Editing an antibody against the ribonuclease P protein component

The target is the ribonuclease P protein component from Actinomycetes: MLSPRNRMRSSADFTETVRGGARGGGGTLMVHLNVGLTGESPLVGFVVSKAVGNSVVRHRVQRQLRHLMRERVNHVPAGARVVVRALPSAAGTPSERLGRDLDTALSVATRKVRR

Our starting antibody Fv, with each chain numbered sequentially, is: VH: EVQLQESGPGLVKPSETLSLTCTVSGFSLTSYIVSWVRQPPGKGLEWLGVMLSYGVAEYNSVFKSRLTISKDNSKNQVSLKLSSVTAADTAVYYCARSKLDISGLAYWGQGTLVTVSS VL: DIVLTQSPDSLAVSLGERATINCRASESVYSYRRNYLHWFQQKPGQPPKLLIYRASSRASGIPDRFSGSGSRTDFTLTISSLQAEDVAVYYCHQEVRAPATFGGGTKVEIK

Structure prediction before any mutation:
Amino acid sequence: MLSPRNRMRSSADFTETVRGGARGGGGTLMVHLNVGLTGESPLVGFVVSKAVGNSVVRHRVQRQLRHLMRERVNHVPAGARVVVRALPSAAGTPSERLGRDLDTALSVATRKVRR
Amino acid sequence: EVQLQESGPGLVKPSETLSLTCTVSGFSLTSYIVSWVRQPPGKGLEWLGVMLSYGVAEYNSVFKSRLTISKDNSKNQVSLKLSSVTAADTAVYYCARSKLDISGLAYWGQGTLVTVSS
Amino acid sequence: DIVLTQSPDSLAVSLGERATINCRASESVYSYRRNYLHWFQQKPGQPPKLLIYRASSRASGIPDRFSGSGSRTDFTLTISSLQAEDVAVYYCHQEVRAPATFGGGTKVEIK
Repeated sequence: MLSPRNRMRSSADFTETVRGGARGGGGTLMVHLNVGLTGESPLVGFVVSKAVGNSVVRHRVQRQLRHLMRERVNHVPAGARVVVRALPSAAGTPSERLGRDLDTALSVATRKVRR
Repeated sequence: EVQLQESGPGLVKPSETLSLTCTVSGFSLTSYIVSWVRQPPGKGLEWLGVMLSYGVAEYNSVFKSRLTISKDNSKNQVSLKLSSVTAADTAVYYCARSKLDISGLAYWGQGTLVTVSS
Repeated sequence: DIVLTQSPDSLAVSLGERATINCRASESVYSYRRNYLHWFQQKPGQPPKLLIYRASSRASGIPDRFSGSGSRTDFTLTISSLQAEDVAVYYCHQEVRAPATFGGGTKVEIK
């Protein structure tokens, strides 16, 4: 599970990251990555809308994504603010596939912050 | 022990390129952000730019047409180049780094004076 | 660019008295529930020294007579009981957006 200290909680923080961040797609996922001037610990937020499924399905997808990001949080840029959005196709997708899609999405978004 | 040390020529002729190196120790440039700041004699601090941990630089727009910041992770060096210098570029040049998990430039080099003169 | 305006430009305060320095930002420095506004002390011939980070947190080794307050656009550095070693120039600095600008400085002297 992703540490509580790395969890994005405020709706304003989600909005700032989505509005100001670079986007990367990975098939079942969309990532928004905002990297500022500071090297603070990363924050990660998850968006799993009703389009993904009922509450049981959404909770499962969110738990899968928290687990996958725990393994990756130390490899994102210093000071990163990351929003991981589950697309409807994330429902019922195995964690191995979500992990590959997450890596793709993070890679695309990271390349875009490189100018 | 975290250290930053600026080095380079103290005198540069007008129209030439100012080249400085910040040599770091006690940390990895792959994990930390290094900033360049200058101070003209008797004046305030001017932020020049930053080298982000993954090799991208951000510049003060005032200087961006003349300024290049780069790094060499294997040599523990961050470089500054400022082209087409004038007397207005005479300043003490600093490199600085934040502490992990906090913002704010907690570690500074001693600074190096660069004089632009004929 | 975010302009930081410090006031006053200079300040003379008696030993043991309170010194108050203000910094106003032309745009909010609040992002991700933090104010990215820092305070530095600089003595002649020395690099700047970080005093306060993120508006109100004291840096390591900074005496508790130094405190910071404020939010978004309006910030204050307070020295509750001025000491002789506090004679310096003080700068505010923002790191919310490039260029990471500095204020113009406030010179603090003993009256």

Every structure and every effect on binding described here comes from a prediction model, not from a laboratory measurement.

We begin by changing heavy-chain serine 103 to arginine and light-chain tyrosine 32 to phenylalanine. The serine rests against target Thr38. The tyrosine lies against target Asp13, Glu16 and Arg81, and hydrogen-bonds to Thr17 and Asn34. This variant is predicted to bind far worse, and the model cannot place it reliably. Phenylalanine lacks tyrosine's hydrogen-bonding hydroxyl, and arginine may crowd target Thr38, so either could be responsible. The starting antibody remains our working design.

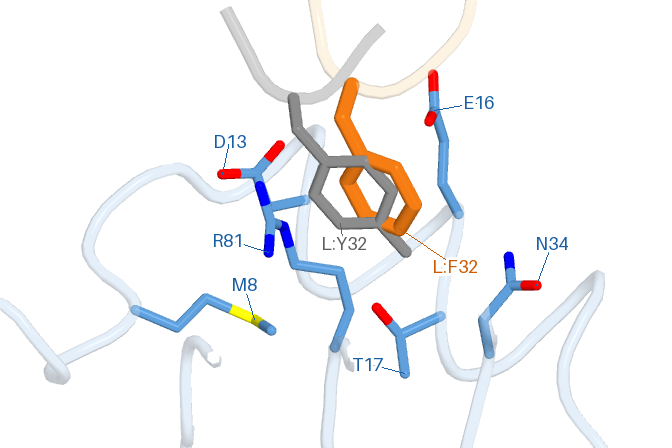
Light-chain tyrosine 32 to phenylalanine near target Asp13, Glu16, Thr17, Asn34 and Arg81, with the old side chain gray, the new one orange and target residues blue. Here and below, any dashes link polar atoms that lie close in one sampled model; the description keeps to bonds found in a majority of the models.

Next come heavy-chain serine 31 to histidine and light-chain tyrosine 32 to tryptophan. The serine only grazes target Ala78, while the tyrosine bonds to target Thr17 and Asn34. Introducing these edits sharply lowers predicted affinity, so we drop them. There is no trustworthy structure to inspect, but the larger tryptophan may not fit among tyrosine's polar partners.

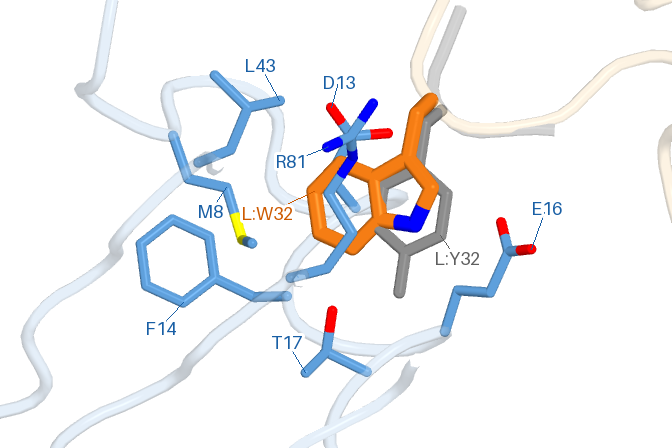
Light-chain tyrosine 32 to tryptophan, overlaid on the earlier pose, near target Asp13, Glu16, Thr17 and Arg81.

Now take three heavy-chain edits: tyrosine 54 to phenylalanine, valine 56 to proline and isoleucine 102 to glutamine. The tyrosine contacts target Val35, Pro77, Val113 and Arg114, the valine leans on Arg114, and the isoleucine just reaches Glu40. Predicted affinity goes up, and this becomes the working design. Heavy-chain Phe54 keeps only target Pro77, the proline still meets Arg114, and the glutamine brushes Thr38, Gly39 and Glu40. These contacts do not explain the gain. Perhaps proline steadies its loop, or glutamine suits the polar surroundings.

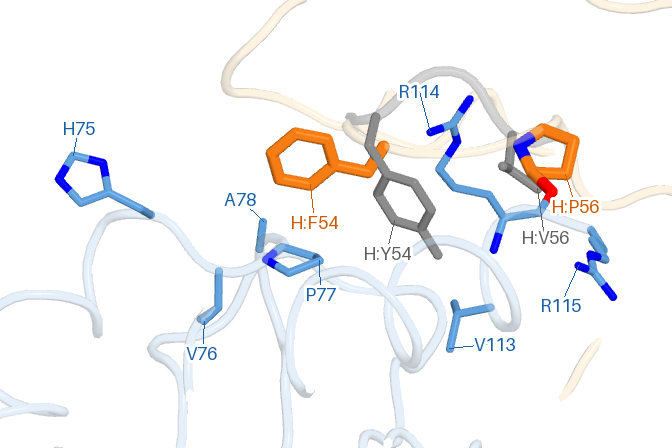
Heavy-chain tyrosine 54 to phenylalanine and valine 56 to proline, near target Pro77, Val113 and Arg114.

From there we change heavy-chain aspartate 101 to leucine and light-chain tyrosine 36 to aspartate. The original aspartate hydrogen-bonds to target Ser41. The tyrosine sits against target Thr38 and Glu40 and hydrogen-bonds to the latter. Should the binder carry these edits, its affinity is expected to fall steeply, so neither is kept. The binding geometry is uncertain, but a new negative charge beside target Glu40 could well be repelled.

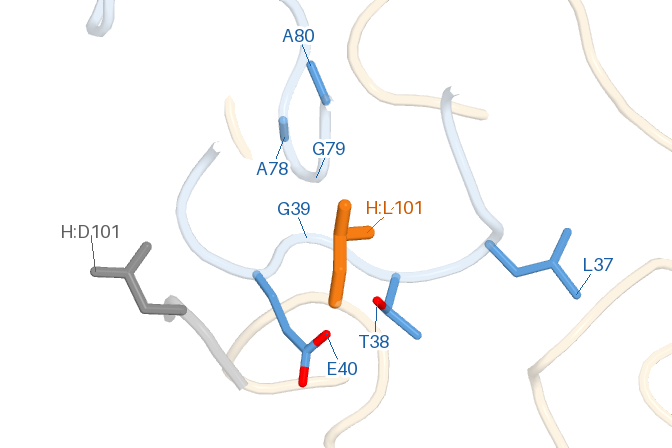
Heavy-chain aspartate 101 to leucine, overlaid on the earlier pose, near target Thr38, Gly39 and Glu40.

Consider heavy-chain glycine 55 to tyrosine with light-chain tyrosine 36 to leucine. The glycine skims target Arg114, and the tyrosine bonds to target Glu40. With these edits the complex is predicted to form much less readily, and we leave them behind. No dependable arrangement emerges. Leucine cannot supply that hydrogen bond, and a bulky ring replacing glycine may strain the heavy-chain loop.

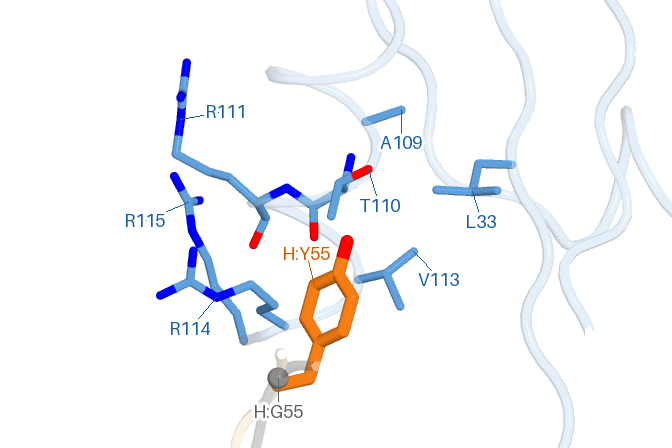
Heavy-chain glycine 55 to tyrosine, overlaid on the earlier pose, near target Thr110, Val113 and Arg114.

Another variant combines heavy-chain serine 53 to aspartate, light-chain serine 31 to valine and light-chain tyrosine 36 to phenylalanine. The heavy-chain serine lightly touches target Ala78, and both light-chain residues donate or accept hydrogen bonds, the serine with target Glu16 and the tyrosine with Glu40. Modeling suggests that these edits greatly loosen binding, so the working design stands. The variant's placement is unclear, but removing hydroxyls that face target glutamates is a plausible cause.

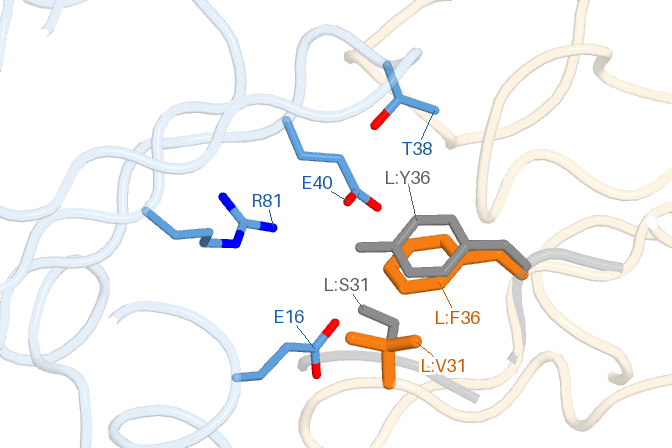
Light-chain tyrosine 36 to phenylalanine and serine 31 to valine, overlaid on the earlier pose, near target Glu16, Thr38, Glu40 and Arg81.

What about heavy-chain phenylalanine 54 to valine with light-chain tyrosine 32 to alanine? The phenylalanine rests on target Pro77, and the tyrosine's bonds to target Thr17 and Asn34 now include the Thr17 backbone. This variant is predicted to bind far worse and is set aside. We get no reliable complex, though shrinking both rings probably leaves gaps at the interface.

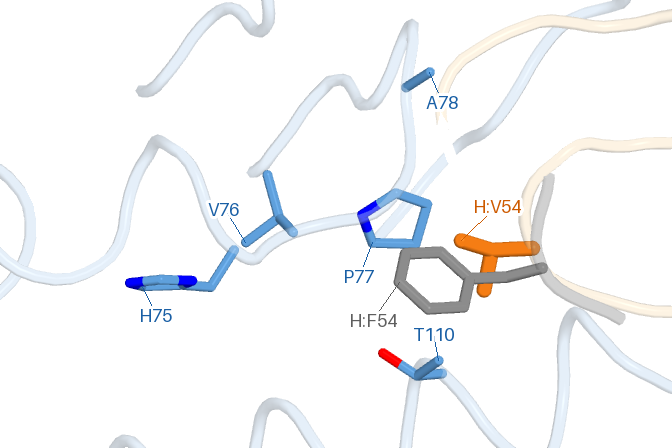
Heavy-chain phenylalanine 54 to valine, overlaid on the earlier pose, near target Val76, Pro77 and Ala78.

We turn to light-chain tyrosine 32 to glutamate and light-chain alanine 100 to phenylalanine. The tyrosine nestles among target Asp13, Glu16 and Arg81, while the alanine hardly reaches target Leu37. Introducing the pair greatly lowers predicted affinity, and we discard it. Its contacts cannot be read with confidence. The target's nearby acids may repel glutamate, or phenylalanine may lack room.

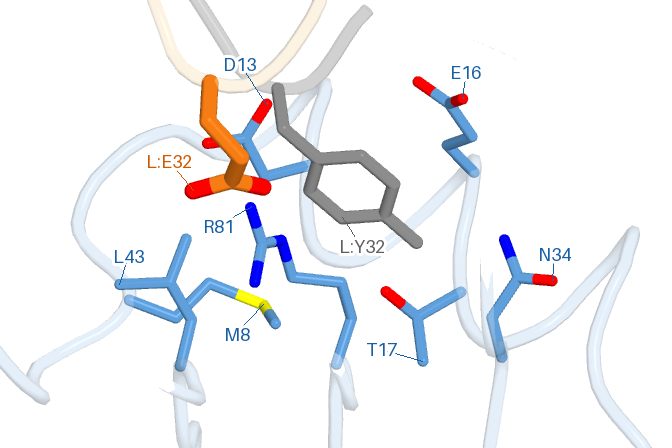
Light-chain tyrosine 32 to glutamate, overlaid on the earlier pose, near target Asp13, Glu16 and Arg81.

Now we change heavy-chain leucine 52 to arginine and heavy-chain aspartate 101 to glycine. The leucine grazes target Gly36, and the aspartate hydrogen-bonds to target Ser41. Predicted affinity goes up, and we carry both edits forward. Heavy-chain Arg52 hydrogen-bonds to the backbone of target Gly36, while the new glycine only brushes target Gly39, Glu40 and Ser41. Light-chain Arg34 loses a salt bridge to target Glu40. The backbone bond may outweigh the losses. Removing an acid near Glu40 might also help, although the earlier variant with leucine here, accompanied by a light-chain edit, fared badly.

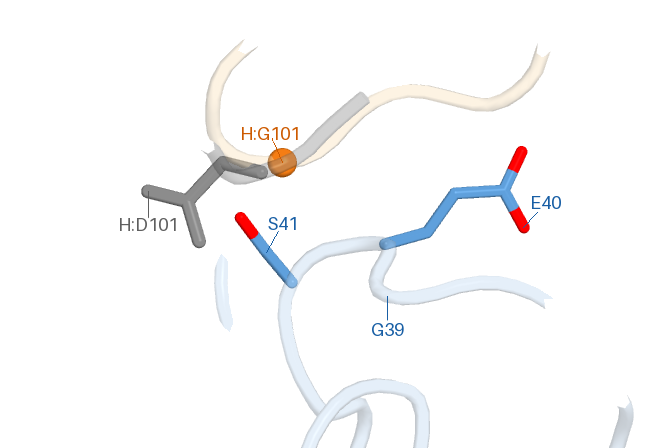
Heavy-chain aspartate 101 to glycine, near target Gly39, Glu40 and Ser41.

Next are heavy-chain arginine 52 to proline and light-chain arginine 33 to phenylalanine. The first arginine bonds to target Gly36; the second touches target Ser10 and forms a salt bridge with Asp13. Should the binder carry both edits, its affinity is expected to fall sharply, so we keep the arginines. The model settles on no clear geometry. Neither replacement can make the same polar interactions, and proline may also distort its loop.

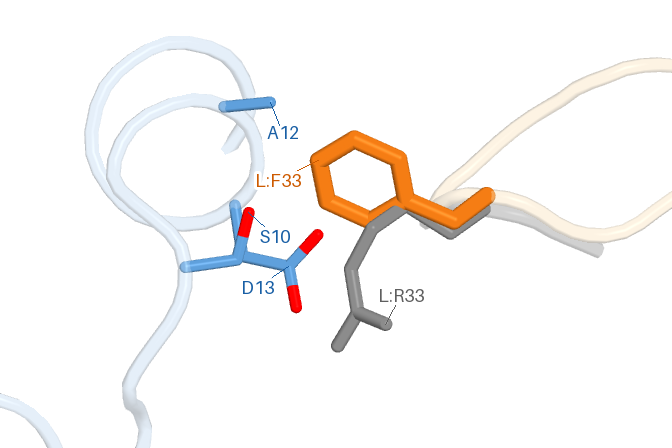
Light-chain arginine 33 to phenylalanine, overlaid on the earlier pose, near target Ser10, Ala12 and Asp13.

Here are three light-chain edits together: tyrosine 32 to lysine, tyrosine 36 to histidine and alanine 98 to tyrosine. The first tyrosine bonds to target Glu16, Thr17 and Asn34, the second to Glu40, and the alanine lies against Leu37. After these edits the complex is predicted to form far less readily, and none is retained. Without a dependable structure, we can only suspect that lysine and histidine fail to reproduce the tyrosines' shape and bonding.

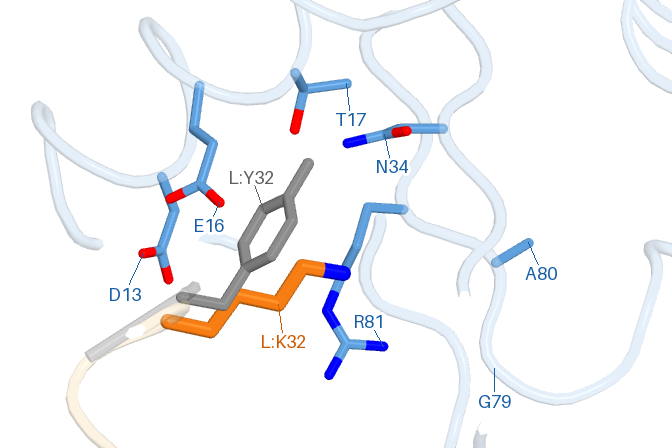
Light-chain tyrosine 32 to lysine, overlaid on the earlier pose, near target Glu16, Thr17, Asn34 and Arg81.

Then we combine heavy-chain serine 103 to arginine, light-chain arginine 33 to tyrosine and light-chain tyrosine 36 to histidine. The serine and the original tyrosine each touch target Thr38 and hydrogen-bond to Glu40, and the original arginine pairs with Asp13. Modeling suggests much looser binding than for the working design, which stays. The placement is again unreliable, but disturbing both of these partners of target Glu40 may be costly.

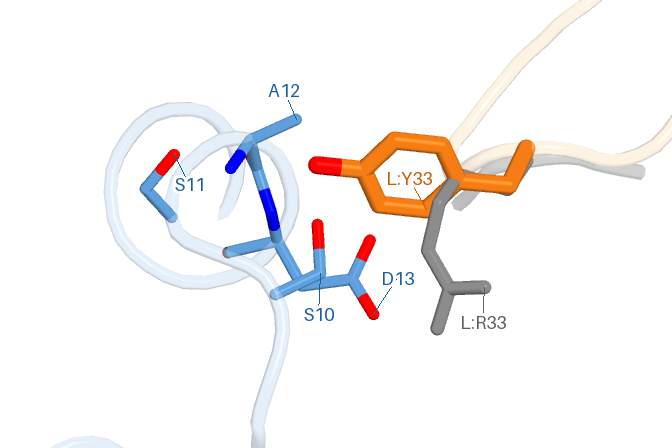
Light-chain arginine 33 to tyrosine, overlaid on the earlier pose, near target Ser10 and Asp13.

Take heavy-chain proline 56 to aspartate with light-chain alanine 98 to proline. The old residues rest on target Arg114 and Leu37, respectively. This variant is predicted to bind about equally, so the working design is unchanged. Both replacements keep those partners. Light-chain Arg33 loses target Ser10 and Asp13, and light-chain Tyr32 loses its backbone bond to Glu16. In exchange, light-chain Arg34 regains its salt bridge to target Glu40, heavy-chain Ser103 presses against that glutamate, and light-chain Tyr36 bonds to target Arg81. The shifts may simply cancel.

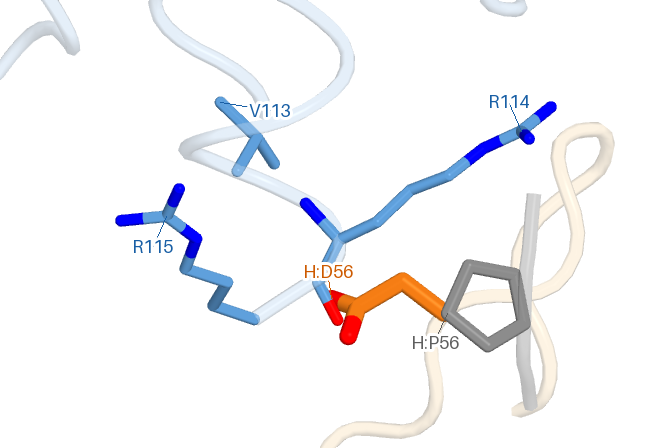
Heavy-chain proline 56 to aspartate, near target Val113, Arg114 and Arg115.

Now consider light-chain tyrosine 32 to arginine and light-chain tyrosine 36 to methionine. The first ring sits by target Asp13, Glu16, Thr17, Asn34 and Arg81, the second by Thr38 and Glu40. Introducing these edits lowers predicted affinity by a wide margin, and we drop them. The new arginine lies against target Glu40, Leu43, Gly79 and Arg81, bonding to the backbones of Ser41 and Gly79. Methionine keeps its neighbors but loses the hydrogen bond, and light-chain Ser31 lets go of target Glu16. The lost bonds, together with a positive charge beside target Arg81, probably outweigh the new contacts.

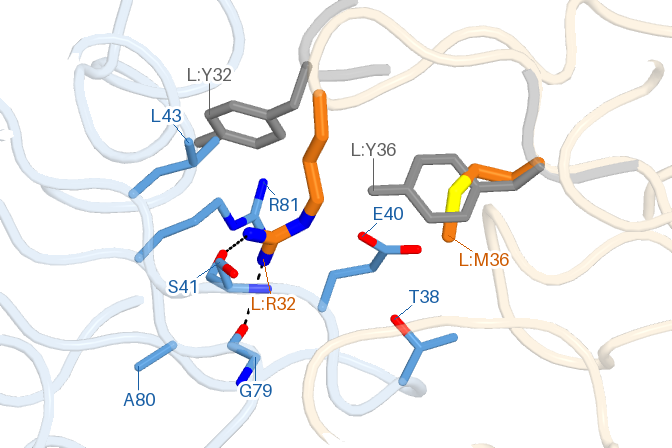
Light-chain tyrosine 32 to arginine and tyrosine 36 to methionine, with the old binder overlaid on the new pose, near target Glu40, Ser41, Gly79 and Arg81.

We also change heavy-chain isoleucine 33 to histidine and heavy-chain proline 56 to glycine. The isoleucine contacts target Thr38, and the proline target Arg114. Predicted affinity goes up, giving a new working design. Histidine covers target Thr38 and Gly39, while glycine scarcely meets Arg114. Heavy-chain Phe54 gains target Val35 and Val113, and light-chain Tyr32 gains Leu43, though hydrogen bonds to target Ala78 and Glu16 and a contact with Ser10 are lost. Closer hydrophobic packing may explain the improvement, but we cannot credit either edit alone.

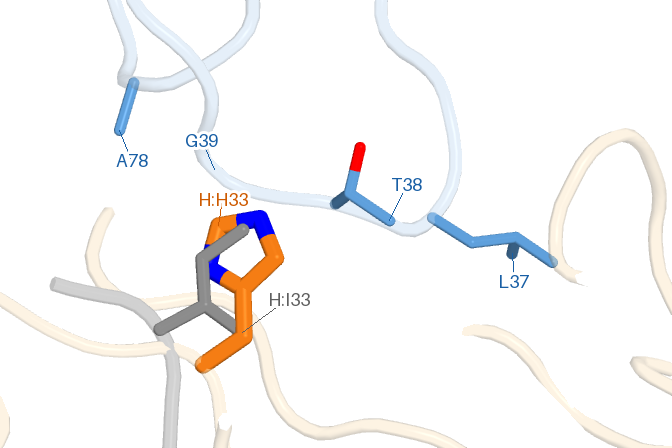
Heavy-chain isoleucine 33 to histidine, near target Leu37, Thr38, Gly39 and Ala78.

That variant is the best overall, with a confidently modeled interface and far better predicted binding than the start. It carries heavy-chain His33, Arg52, Phe54, Gly56, Gly101 and Gln102, with the light chain unchanged: VH: EVQLQESGPGLVKPSETLSLTCTVSGFSLTSYHVSWVRQPPGKGLEWLGVMRSFGGAEYNSVFKSRLTISKDNSKNQVSLKLSSVTAADTAVYYCARSKLGQSGLAYWGQGTLVTVSS VL: DIVLTQSPDSLAVSLGERATINCRASESVYSYRRNYLHWFQQKPGQPPKLLIYRASSRASGIPDRFSGSGSRTDFTLTISSLQAEDVAVYYCHQEVRAPATFGGGTKVEIK

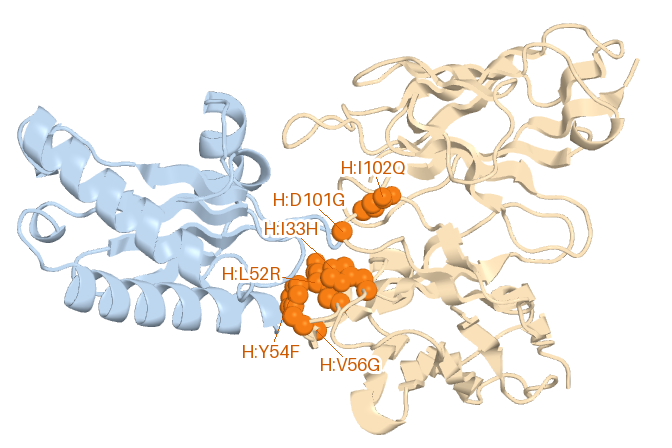
The final complex, with the target pale blue, the binder pale orange and side chains that differ from the start as orange spheres.

So what does this target want? The predictions favor tyrosines at light-chain positions 32 and 36, offering a ring and a hydroxyl to target Thr17 and Asn34 at one site and to Glu40 and Arg81 at the other. Every variant replacing either fares far worse, though always with another edit present. Small hydroxyl side chains, light-chain Ser31 and heavy-chain Ser103, serve target Glu16 and Glu40.

The favored design also surrounds the target loop from Gly36 to Gly39, using heavy-chain Arg52 as a hydrogen-bond donor, with packing from heavy-chain His33, Trp47 and Glu58 and light-chain Glu95 and Ala98. Aromatic heavy-chain Phe54 covers the hydrophobic patch of target Val35, Pro77 and Val113, while heavy-chain position 56 accepts varied residues. The predictions argue against stripping those hydroxyls, swapping the tyrosines for smaller, larger or charged residues, and placing like charges beside the target's acids or its Arg81.